# Antibody Fv variants against a GIY-YIG domain-containing protein

The target was a GIY-YIG domain-containing protein from Gammaproteobacteria, possibly a single domain of a longer chain.

Target sequence: MNADKPWFIYLLRCADNSLYAGVTTDISRRLLEHNTCNVKGAKYTRVRRPVTLAYAEPANTRQQACQREYQIRKLSKTKKEQLVNSYIKTQL

Starting Fv: VH: QVQLVQSGAEVKKPGSSVKVSCKASGYDFFGIFISWVRQAPGQGLEYLGYIYPRTDYINYNEKFKGRVTITADKSTSTAYMELSSLRSEDTAVYYCARVTHFLTYTLAMDVWGQGTMVTVSS VL: DVVMTQSPLSLPVTLGQPASISCRSSQSLLNDFGVNALNWFQQRPGQSPRRLIYKASNRASGVPDRFSGSGSGTDFTLKISRVEAEDVGVYYCMQGTPNSITFGQGTKLEIK

Structure prediction before any mutation:
């Protein structure tokens, strides 16, 4: 599957310490949009700037990414923080 | 302690397939990429592909033209690499390795398995 | 594909002397995050590869400080400030992005 950019599911850490879930094919561009773009950003993150990337995982298709995003959104705060912590460990 | 333990050596005939296993322990198998790299005798390292077990996101080296299949069994924390239509030039040591730093697009391989010798001979 | 070219391919060195290995890529490895996707590995005789350097210049945990990496874009260098007997082996550079992972040919380091 080298022909297409991967889809990513991500969590952003917002200024109020909350977590925001999203999907994209370009994390760098999307993060910039969340922090600076009032048209392409999101209402939730726009009022909670700055935001930083706290978690990411790839997915093969947009549909799979969206399904995973939904699952992550339904997790408790504690479970979302567990994802963030597991991601930090893998980066070390 | 993080470990990747691979299946034992294999001797195969041309045209057959081989499936090498890589059992992970000591970390969250779901949360880290596993890659496969081979090394023919006296030769350099050659990338085959990787998988992210949580989502089954996969990348393959196009050189292998659909001969390689990588899978992960989350219940046993084991990754697999299957190479089909084997030729003598596929004789190599096959390694699994964890891949880190995906977020910054600067992939690195931090822990390697012990290697699995696959010999293809007629 | 990104081609990684190492030089020299064979590097005899006197114990206690410095060693330097070059790695060039056919494309810039500097990404949009300002980070170079360049790694160095050591493979001692009969062993699996071991990570030395990631992100061009970051030493991996447990790697002696006599090893250092430098460079950016297309040209990278691994240096060993004072070669020891245990440094014998083959050294590989690798570029790694989500869509492409390629290794250099390897540089065999030997003690004269």
């Amino acid at each position: 599957m080298n022909a297409d950019k991967p889809w990513f599911i991500y969590l952003l850490r917002c200024a109020d310490n909350s977590l925001y879930a999203g999907v994209t094919t370009d994390i760098s561009r999307r993060l910039l949009e969340h922090n600076t773009c009032n048209v392409k950003g999101a209402k939730y993150t726009r009022v909670r700037r700055p935001v930083t990337l706290a978690y990411a995982e790839p997915a093969n298709t947009r549909q799979q990414a969206c399904q995973r995003e939904y699952q992550i959104r339904k997790l408790s705060k504690t479970k979302k923080e567990q994802l963030v912590n597991s991601y930090i460990k893998t980066q070390l | 302690q993080v470990q990747l333990v691979q299946s034992g050596a294999e001797v195969k005939k041309p045209g057959s397939s081989v499936k090498v296993s890589c059992k992970a322990s000591g970390y969250d198998f779901f949360g880290i990429f596993i890659s496969w790299v081979r090394q023919a005798p006296g030769q350099g390292l050659e990338y085959l592909g990787y998988i992210y077990p949580r989502t089954d996101y996969i990348n393959y080296n196009e050189k292998f033209k659909g001969r390689v299949t990588i899978t992960a069994d989350k219940s046993t924390s084991t990754a697999y690499m299957e190479l089909s239509s084997l030729r003598s030039e596929d004789t190599a040591v096959y390694y699994c390795a964890r891949v880190t730093h995906f977020l910054t697009y600067t992939l690195a391989m931090d822990v390697w398995g012990q290697g699995t010798m696959v010999t293809v001979s007629s | 594909d990104v081609v990684m070219t190492q030089s020299p391919l064979s590097l005899p060195v006197t114990l206690g002397q410095p060693a330097s290995i070059s790695c060039r890529s056919s494309q810039s490895l500097l990404n949009d995050f300002g980070v170079n996707a360049l790694n160095w590995f050591q493979q001692r005789p009969g062993q699996s590869p071991r990570r030395l350097i990631y992100k061009a210049s970051n030493r991996a945990s447990g790697v002696p400080d006599r090893f250092s990496g430098s460079g950016s874009g297309t040209d990278f260098t691994l240096k060993i400030s004072r070669v020891e007997a245990e440094d014998v082996g083959v050294y590989y550079c690798m570029q790694g992005t989500p869509n492409s992972i390629t290794f250099g040919q390897g540089t065999k380091l030997e003690i004269k």

The site combined target strand residues, including Phe8 and Pro58, with loop residues such as Asn60 and helical residues such as Ser28, Tyr87 and Thr90. Binder residues are labelled heavy or light and numbered sequentially along each chain. All structures and binding effects were computed, and none was measured.

## 1. Heavy H101L

After heavy H101L, the predicted affinity was higher than that of the starting Fv. In CDR-H3, His101 had only grazed target Gln91, whereas Leu101 formed backbone hydrogen bonds to target Tyr87 and Gln91.

The pose shifted, bringing heavy Thr100 against target Thr90 and heavy Arg54 against target Arg68, while heavy Thr55 and Phe102 lost their packing against target Glu57 and Phe8, respectively. Since its new bonds used the backbone, leucine probably helped by changing how the loop sat. This candidate became the template, the design on which further substitutions were made.

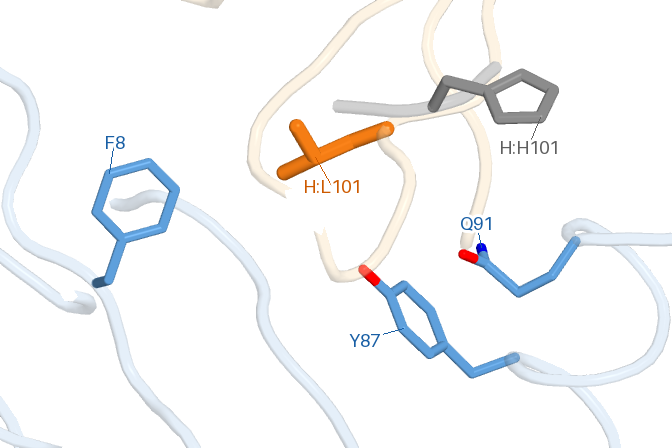
Heavy H101L is shown with the old side chain in gray, the new one in orange, and target Phe8, Tyr87 and Gln91 in blue. Dashes in these pictures mark polar contacts in a single prediction; the text goes by what most predictions agree on, which may be fewer bonds.

## 2. Heavy T100S and light F33E

Introduced together, heavy T100S and light F33E severely compromised the predicted affinity. In the template, heavy Thr100 of CDR-H3 lay against target Thr90 and hydrogen-bonded to its backbone, while light Phe33 of CDR-L1 rested on target Ser28.

The candidate could not be placed reliably, so its contacts were unknown. Losing threonine's methyl group or exchanging an aromatic ring for a charge could each have cost packing. The template was kept.

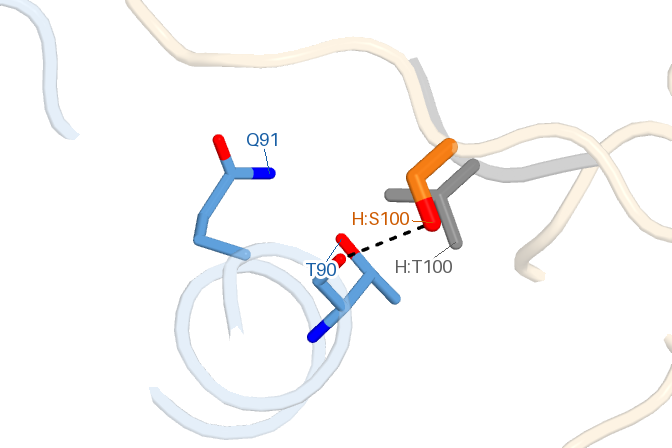
Heavy T100S is shown with target Thr90 and Gln91.

## 3. Light F33N

Status of light F33N: predicted affinity diminished versus the template. Asparagine replaced the ring's packing against target Ser28 with a hydrogen bond to the same residue. Such a bond competes with water, and it apparently did not repay the loss of a broad nonpolar surface. Light Phe33 stayed.

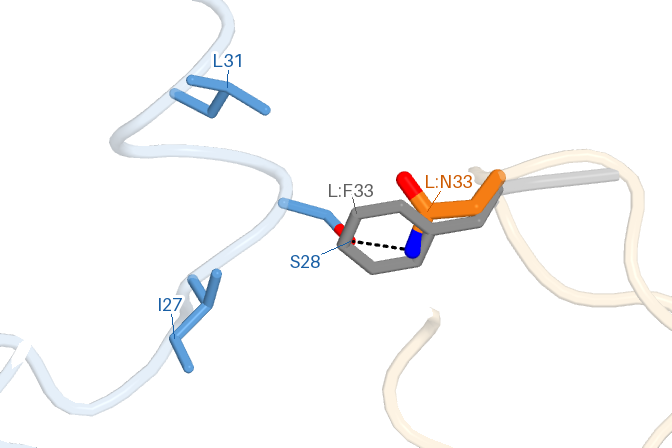
Light F33N is shown with target Ile27, Ser28 and Leu31.

## 4. Heavy T100P and light D32S

The short version for heavy T100P with light D32S: worse predicted binding. Heavy Pro100 still touched target Thr90 but lacked the hydrogen bond to its backbone. In CDR-L1, light Ser32 kept aspartate's hydrogen bond to target Ser28 without its packing. Heavy Leu103 also came away from target Tyr55.

Proline may have constrained CDR-H3, or serine may have been too small, but the effects could not be separated. Neither was kept.

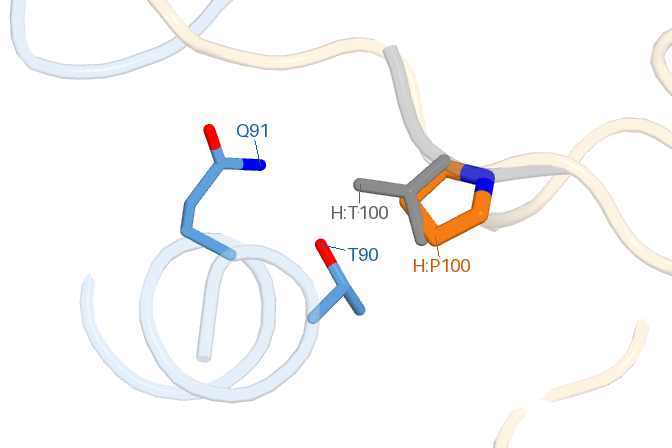
Heavy T100P appears with target Thr90 and Gln91.

## 5. Heavy F33V

After heavy F33V, the modelled affinity was lower. This CDR-H1 phenylalanine had leaned on target Pro58, and valine made no lasting contact with the target. Although still hydrophobic, the short, branched side chain probably could not reach the proline ring. The template was unchanged.

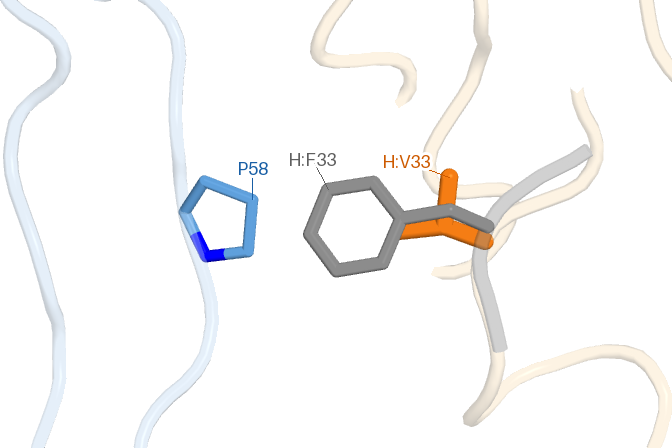
Heavy F33V is shown with target Pro58.

## 6. Light N99E

Introduced into CDR-L3, light N99E greatly improved the predicted affinity. Asparagine had only brushed target Asp4, Lys5 and Pro6. Glutamate settled against target Lys5, and heavy Tyr105 gained contact with target Ile27.

A longer, negatively charged side chain plausibly suited the neighbouring lysine, although no salt bridge was seen. This candidate became the template.

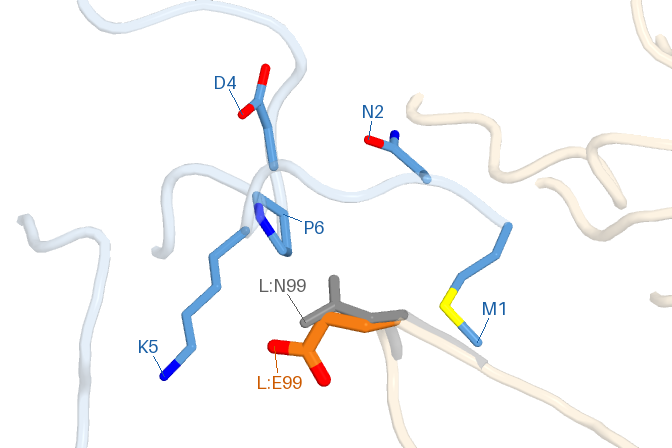
Light N99E appears with the target's N-terminal residues, including Asp4, Lys5 and Pro6.

## 7. Heavy L101N and light P98M

Status of heavy L101N with light P98M: computed affinity sharply diminished versus the template. Heavy Asn101 lost the backbone hydrogen bonds to target Tyr87 and Gln91 and found no stable partner. In CDR-L3, light Met98 kept proline's contact with target Phe8 and added target Pro58, but light Glu99 left target Lys5.

A polar residue at heavy 101 may have unseated CDR-H3, and removing proline may have loosened CDR-L3. Both substitutions were dropped.

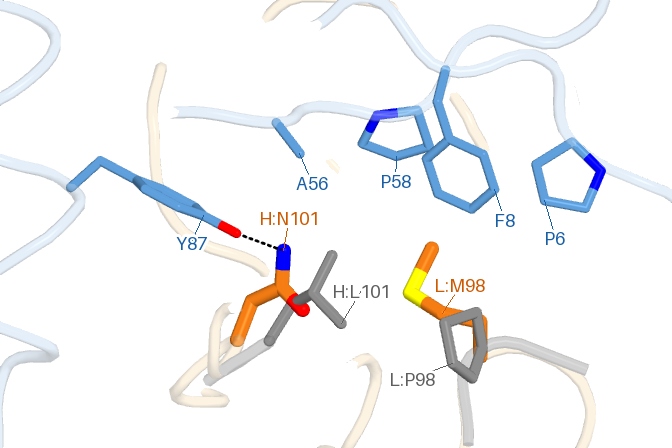
Heavy L101N and light P98M are shown with target Pro6, Phe8, Ala56, Pro58 and Tyr87.

## 8. Light S100F

The short version for light S100F: little change in expected binding. Neither serine nor phenylalanine engaged the target consistently from this CDR-L3 position, so the added ring seemed to have nothing to cover. The template kept serine.

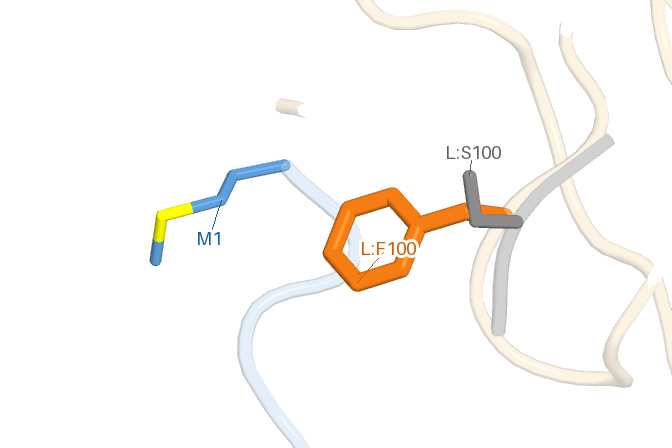
Light S100F is shown with target Met1.

## 9. Heavy Y52F and L103Y

After heavy Y52F and L103Y, the predicted affinity was much lower. In CDR-H2, Phe52 still lay against target Glu57 and Pro58 but, lacking the hydroxyl, lost the hydrogen bond to Glu57.

In CDR-H3, Leu103 had fitted against target Leu53, Ala54, Tyr55 and Tyr87. Tyrosine gave up Ala54 and Tyr55, adding packing with target Gln91 and a backbone hydrogen bond to Tyr87. Heavy Leu101 lost its own bond to target Tyr87 while reaching Phe8, and heavy Tyr105 left target Ile27. The missing hydroxyl, the bulkier ring or both could have been responsible, and neither substitution was kept.

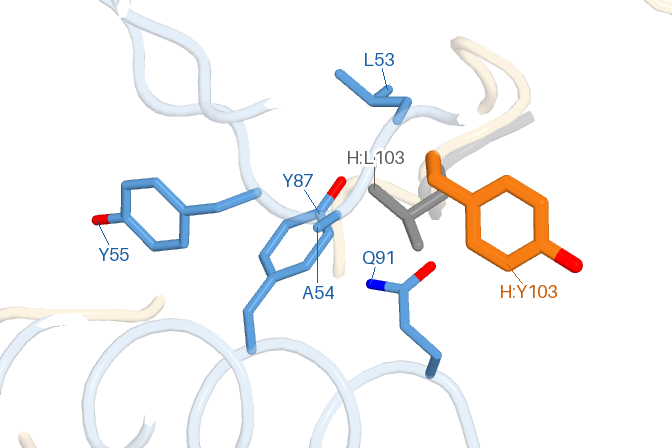
Heavy L103Y is shown with target Leu53, Ala54, Tyr55, Tyr87 and Gln91.

## 10. Heavy D56G

Introduced into CDR-H2, heavy D56G roughly conserved the modelled affinity. Both residues hydrogen-bonded to target Asn60 through the backbone, which probably explained why the side chain was dispensable. Heavy Ile58 gained a backbone bond to the same asparagine without evident benefit. The template kept aspartate.

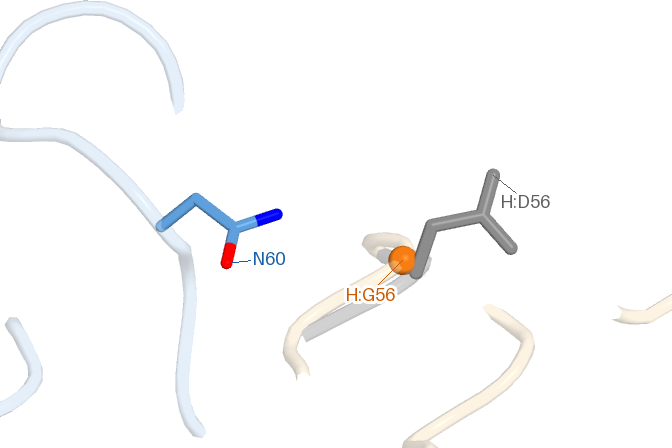
Heavy D56G appears with target Asn60.

## 11. Heavy F30V and T100I

Status of heavy F30V with T100I: predicted affinity improved over the template. Heavy position 30, in CDR-H1, had no persistent target contact with either residue. Heavy Thr100 by now touched target Thr90 without its earlier hydrogen bond, and isoleucine preserved that packing. Light Glu99 lost contact with target Lys5.

The contacts did not explain the gain, though a larger nonpolar side chain may have suited the methyl group of target Thr90. Neither substitution was tested alone, and both entered the template.

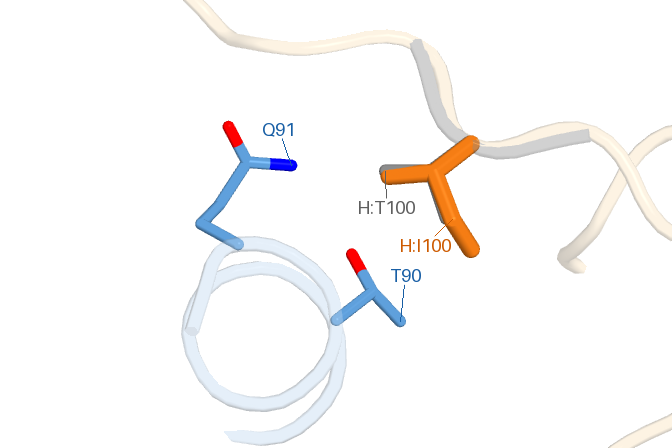
Heavy T100I is shown with target Thr90 and Gln91.

## 12. Heavy Y105M

The short version for heavy Y105M: essentially no predicted change in binding. Like tyrosine, methionine at this CDR-H3 position covered target Phe8 and Ile27, suggesting that this nonpolar patch did not require an aromatic partner. Light Asp32 also came near the similarly charged target Asp26. The template stayed as it was.

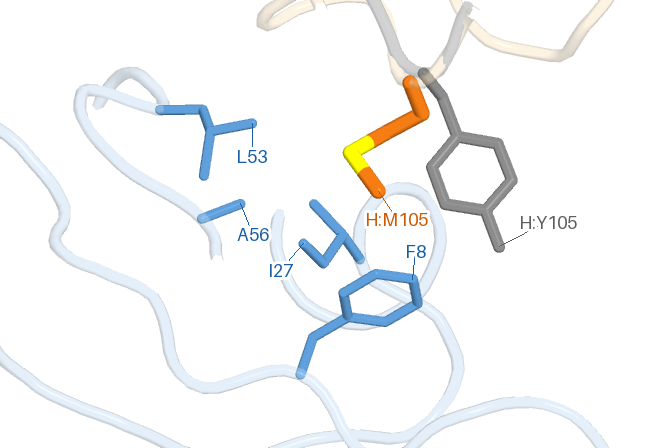
Heavy Y105M is shown with target Phe8, Ile27, Leu53 and Ala56.

## 13. Heavy Y52R and light P98R

After heavy Y52R and light P98R, the computed affinity was far lower. Heavy Tyr52 had hydrogen-bonded to target Glu57 and rested against it and Pro58, while light Pro98 had met target Phe8.

No dependable model of the complex emerged. Long, charged arginines may have been hard to accommodate at these packed positions, even with target Glu57 nearby. Both were discarded.

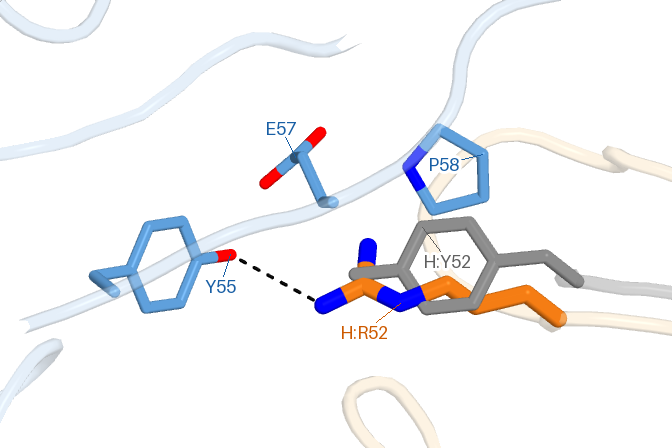
Heavy Y52R appears with target Tyr55, Glu57 and Pro58.

## 14. Heavy R54H and L103Y

Introduced together, heavy R54H and L103Y strongly compromised the predicted affinity. Arg54 of CDR-H2 had formed a salt bridge with target Glu57 and a hydrogen bond to target Tyr55, despite lying against the positive target Arg68. Heavy Leu103 had spanned target Leu53 to Tyr55 and the helical Tyr87.

The new binding geometry was too uncertain to read. Histidine, shorter and mostly neutral, would probably not sustain the salt bridge. L103Y had now appeared in two large losses, but never alone. The template was kept.

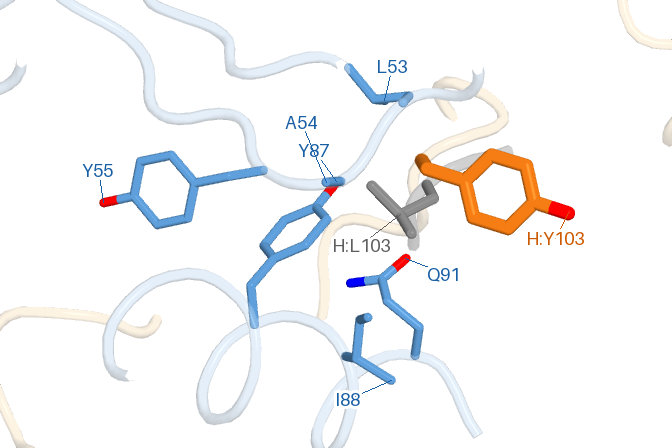
Heavy L103Y is shown with target Leu53, Ala54, Tyr55, Tyr87, Ile88 and Gln91.

## 15. Heavy F33M and Y105M

Status of heavy F33M with Y105M: predicted affinity improved over the template. Heavy Met33 maintained contact with target Pro58, and heavy Met105 with target Phe8 and Ile27. Heavy Leu101 gained packing against target Ala56, while heavy Thr55 lost a backbone bond to target Asn60 and heavy Leu103 left target Tyr55. Light Asp32 again approached target Asp26.

Because Y105M alone had been neutral on the same template, the gain pointed to F33M, by itself or in combination. Methionine may have offered the reach that valine lacked, with more flexibility than phenylalanine. Both substitutions were kept.

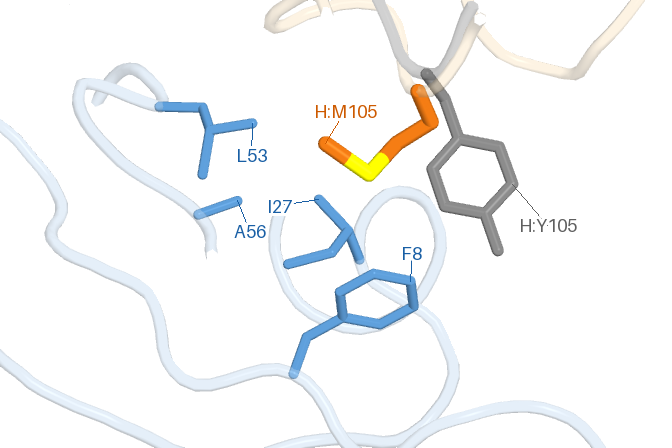
Heavy Y105M appears with target Phe8, Ile27, Leu53 and Ala56.

## The resulting design and the target's preferences

Candidate 15 was the best overall, with far better predicted binding than the start. It carried heavy F30V, F33M, T100I, H101L and Y105M, plus light N99E.

Final Fv: VH: QVQLVQSGAEVKKPGSSVKVSCKASGYDFVGIMISWVRQAPGQGLEYLGYIYPRTDYINYNEKFKGRVTITADKSTSTAYMELSSLRSEDTAVYYCARVILFLTMTLAMDVWGQGTMVTVSS VL: DVVMTQSPLSLPVTLGQPASISCRSSQSLLNDFGVNALNWFQQRPGQSPRRLIYKASNRASGVPDRFSGSGSGTDFTLKISRVEAEDVGVYYCMQGTPESITFGQGTKLEIK

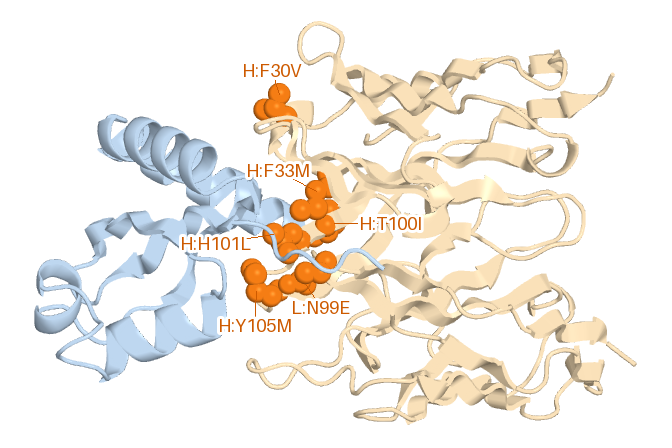
The whole final complex is shown with the target in pale blue, the binder in pale orange and the side chains that differ from the start as orange spheres.

The predictions favored a hydrophobic CDR-H3. Heavy Ile100 met target Thr90, while leucines at heavy 101 and 103 covered the target strand and hydrogen-bonded through their backbones to the helix bearing Tyr87 and Gln91. At heavy 105, either tyrosine or methionine suited target Phe8 and Ile27.

Around target Glu57 and Pro58, the favored design had a long nonpolar side chain at heavy 33, a hydrogen-bonding tyrosine at heavy 52 and a salt-bridging arginine at heavy 54. On the light chain, the predictions preferred phenylalanine at 33 against target Ser28 and glutamate at 99 near target Lys5 and Pro6, with light Asp32 and Pro98 retained.

The predictions argued against a short side chain at heavy 33 or a polar one at light 33. Less certainly, since the evidence came from pairs, they disfavored serine or proline at heavy 100, asparagine at heavy 101, tyrosine at heavy 103, and the replacements tried for heavy Tyr52, heavy Arg54, light Asp32 and light Pro98.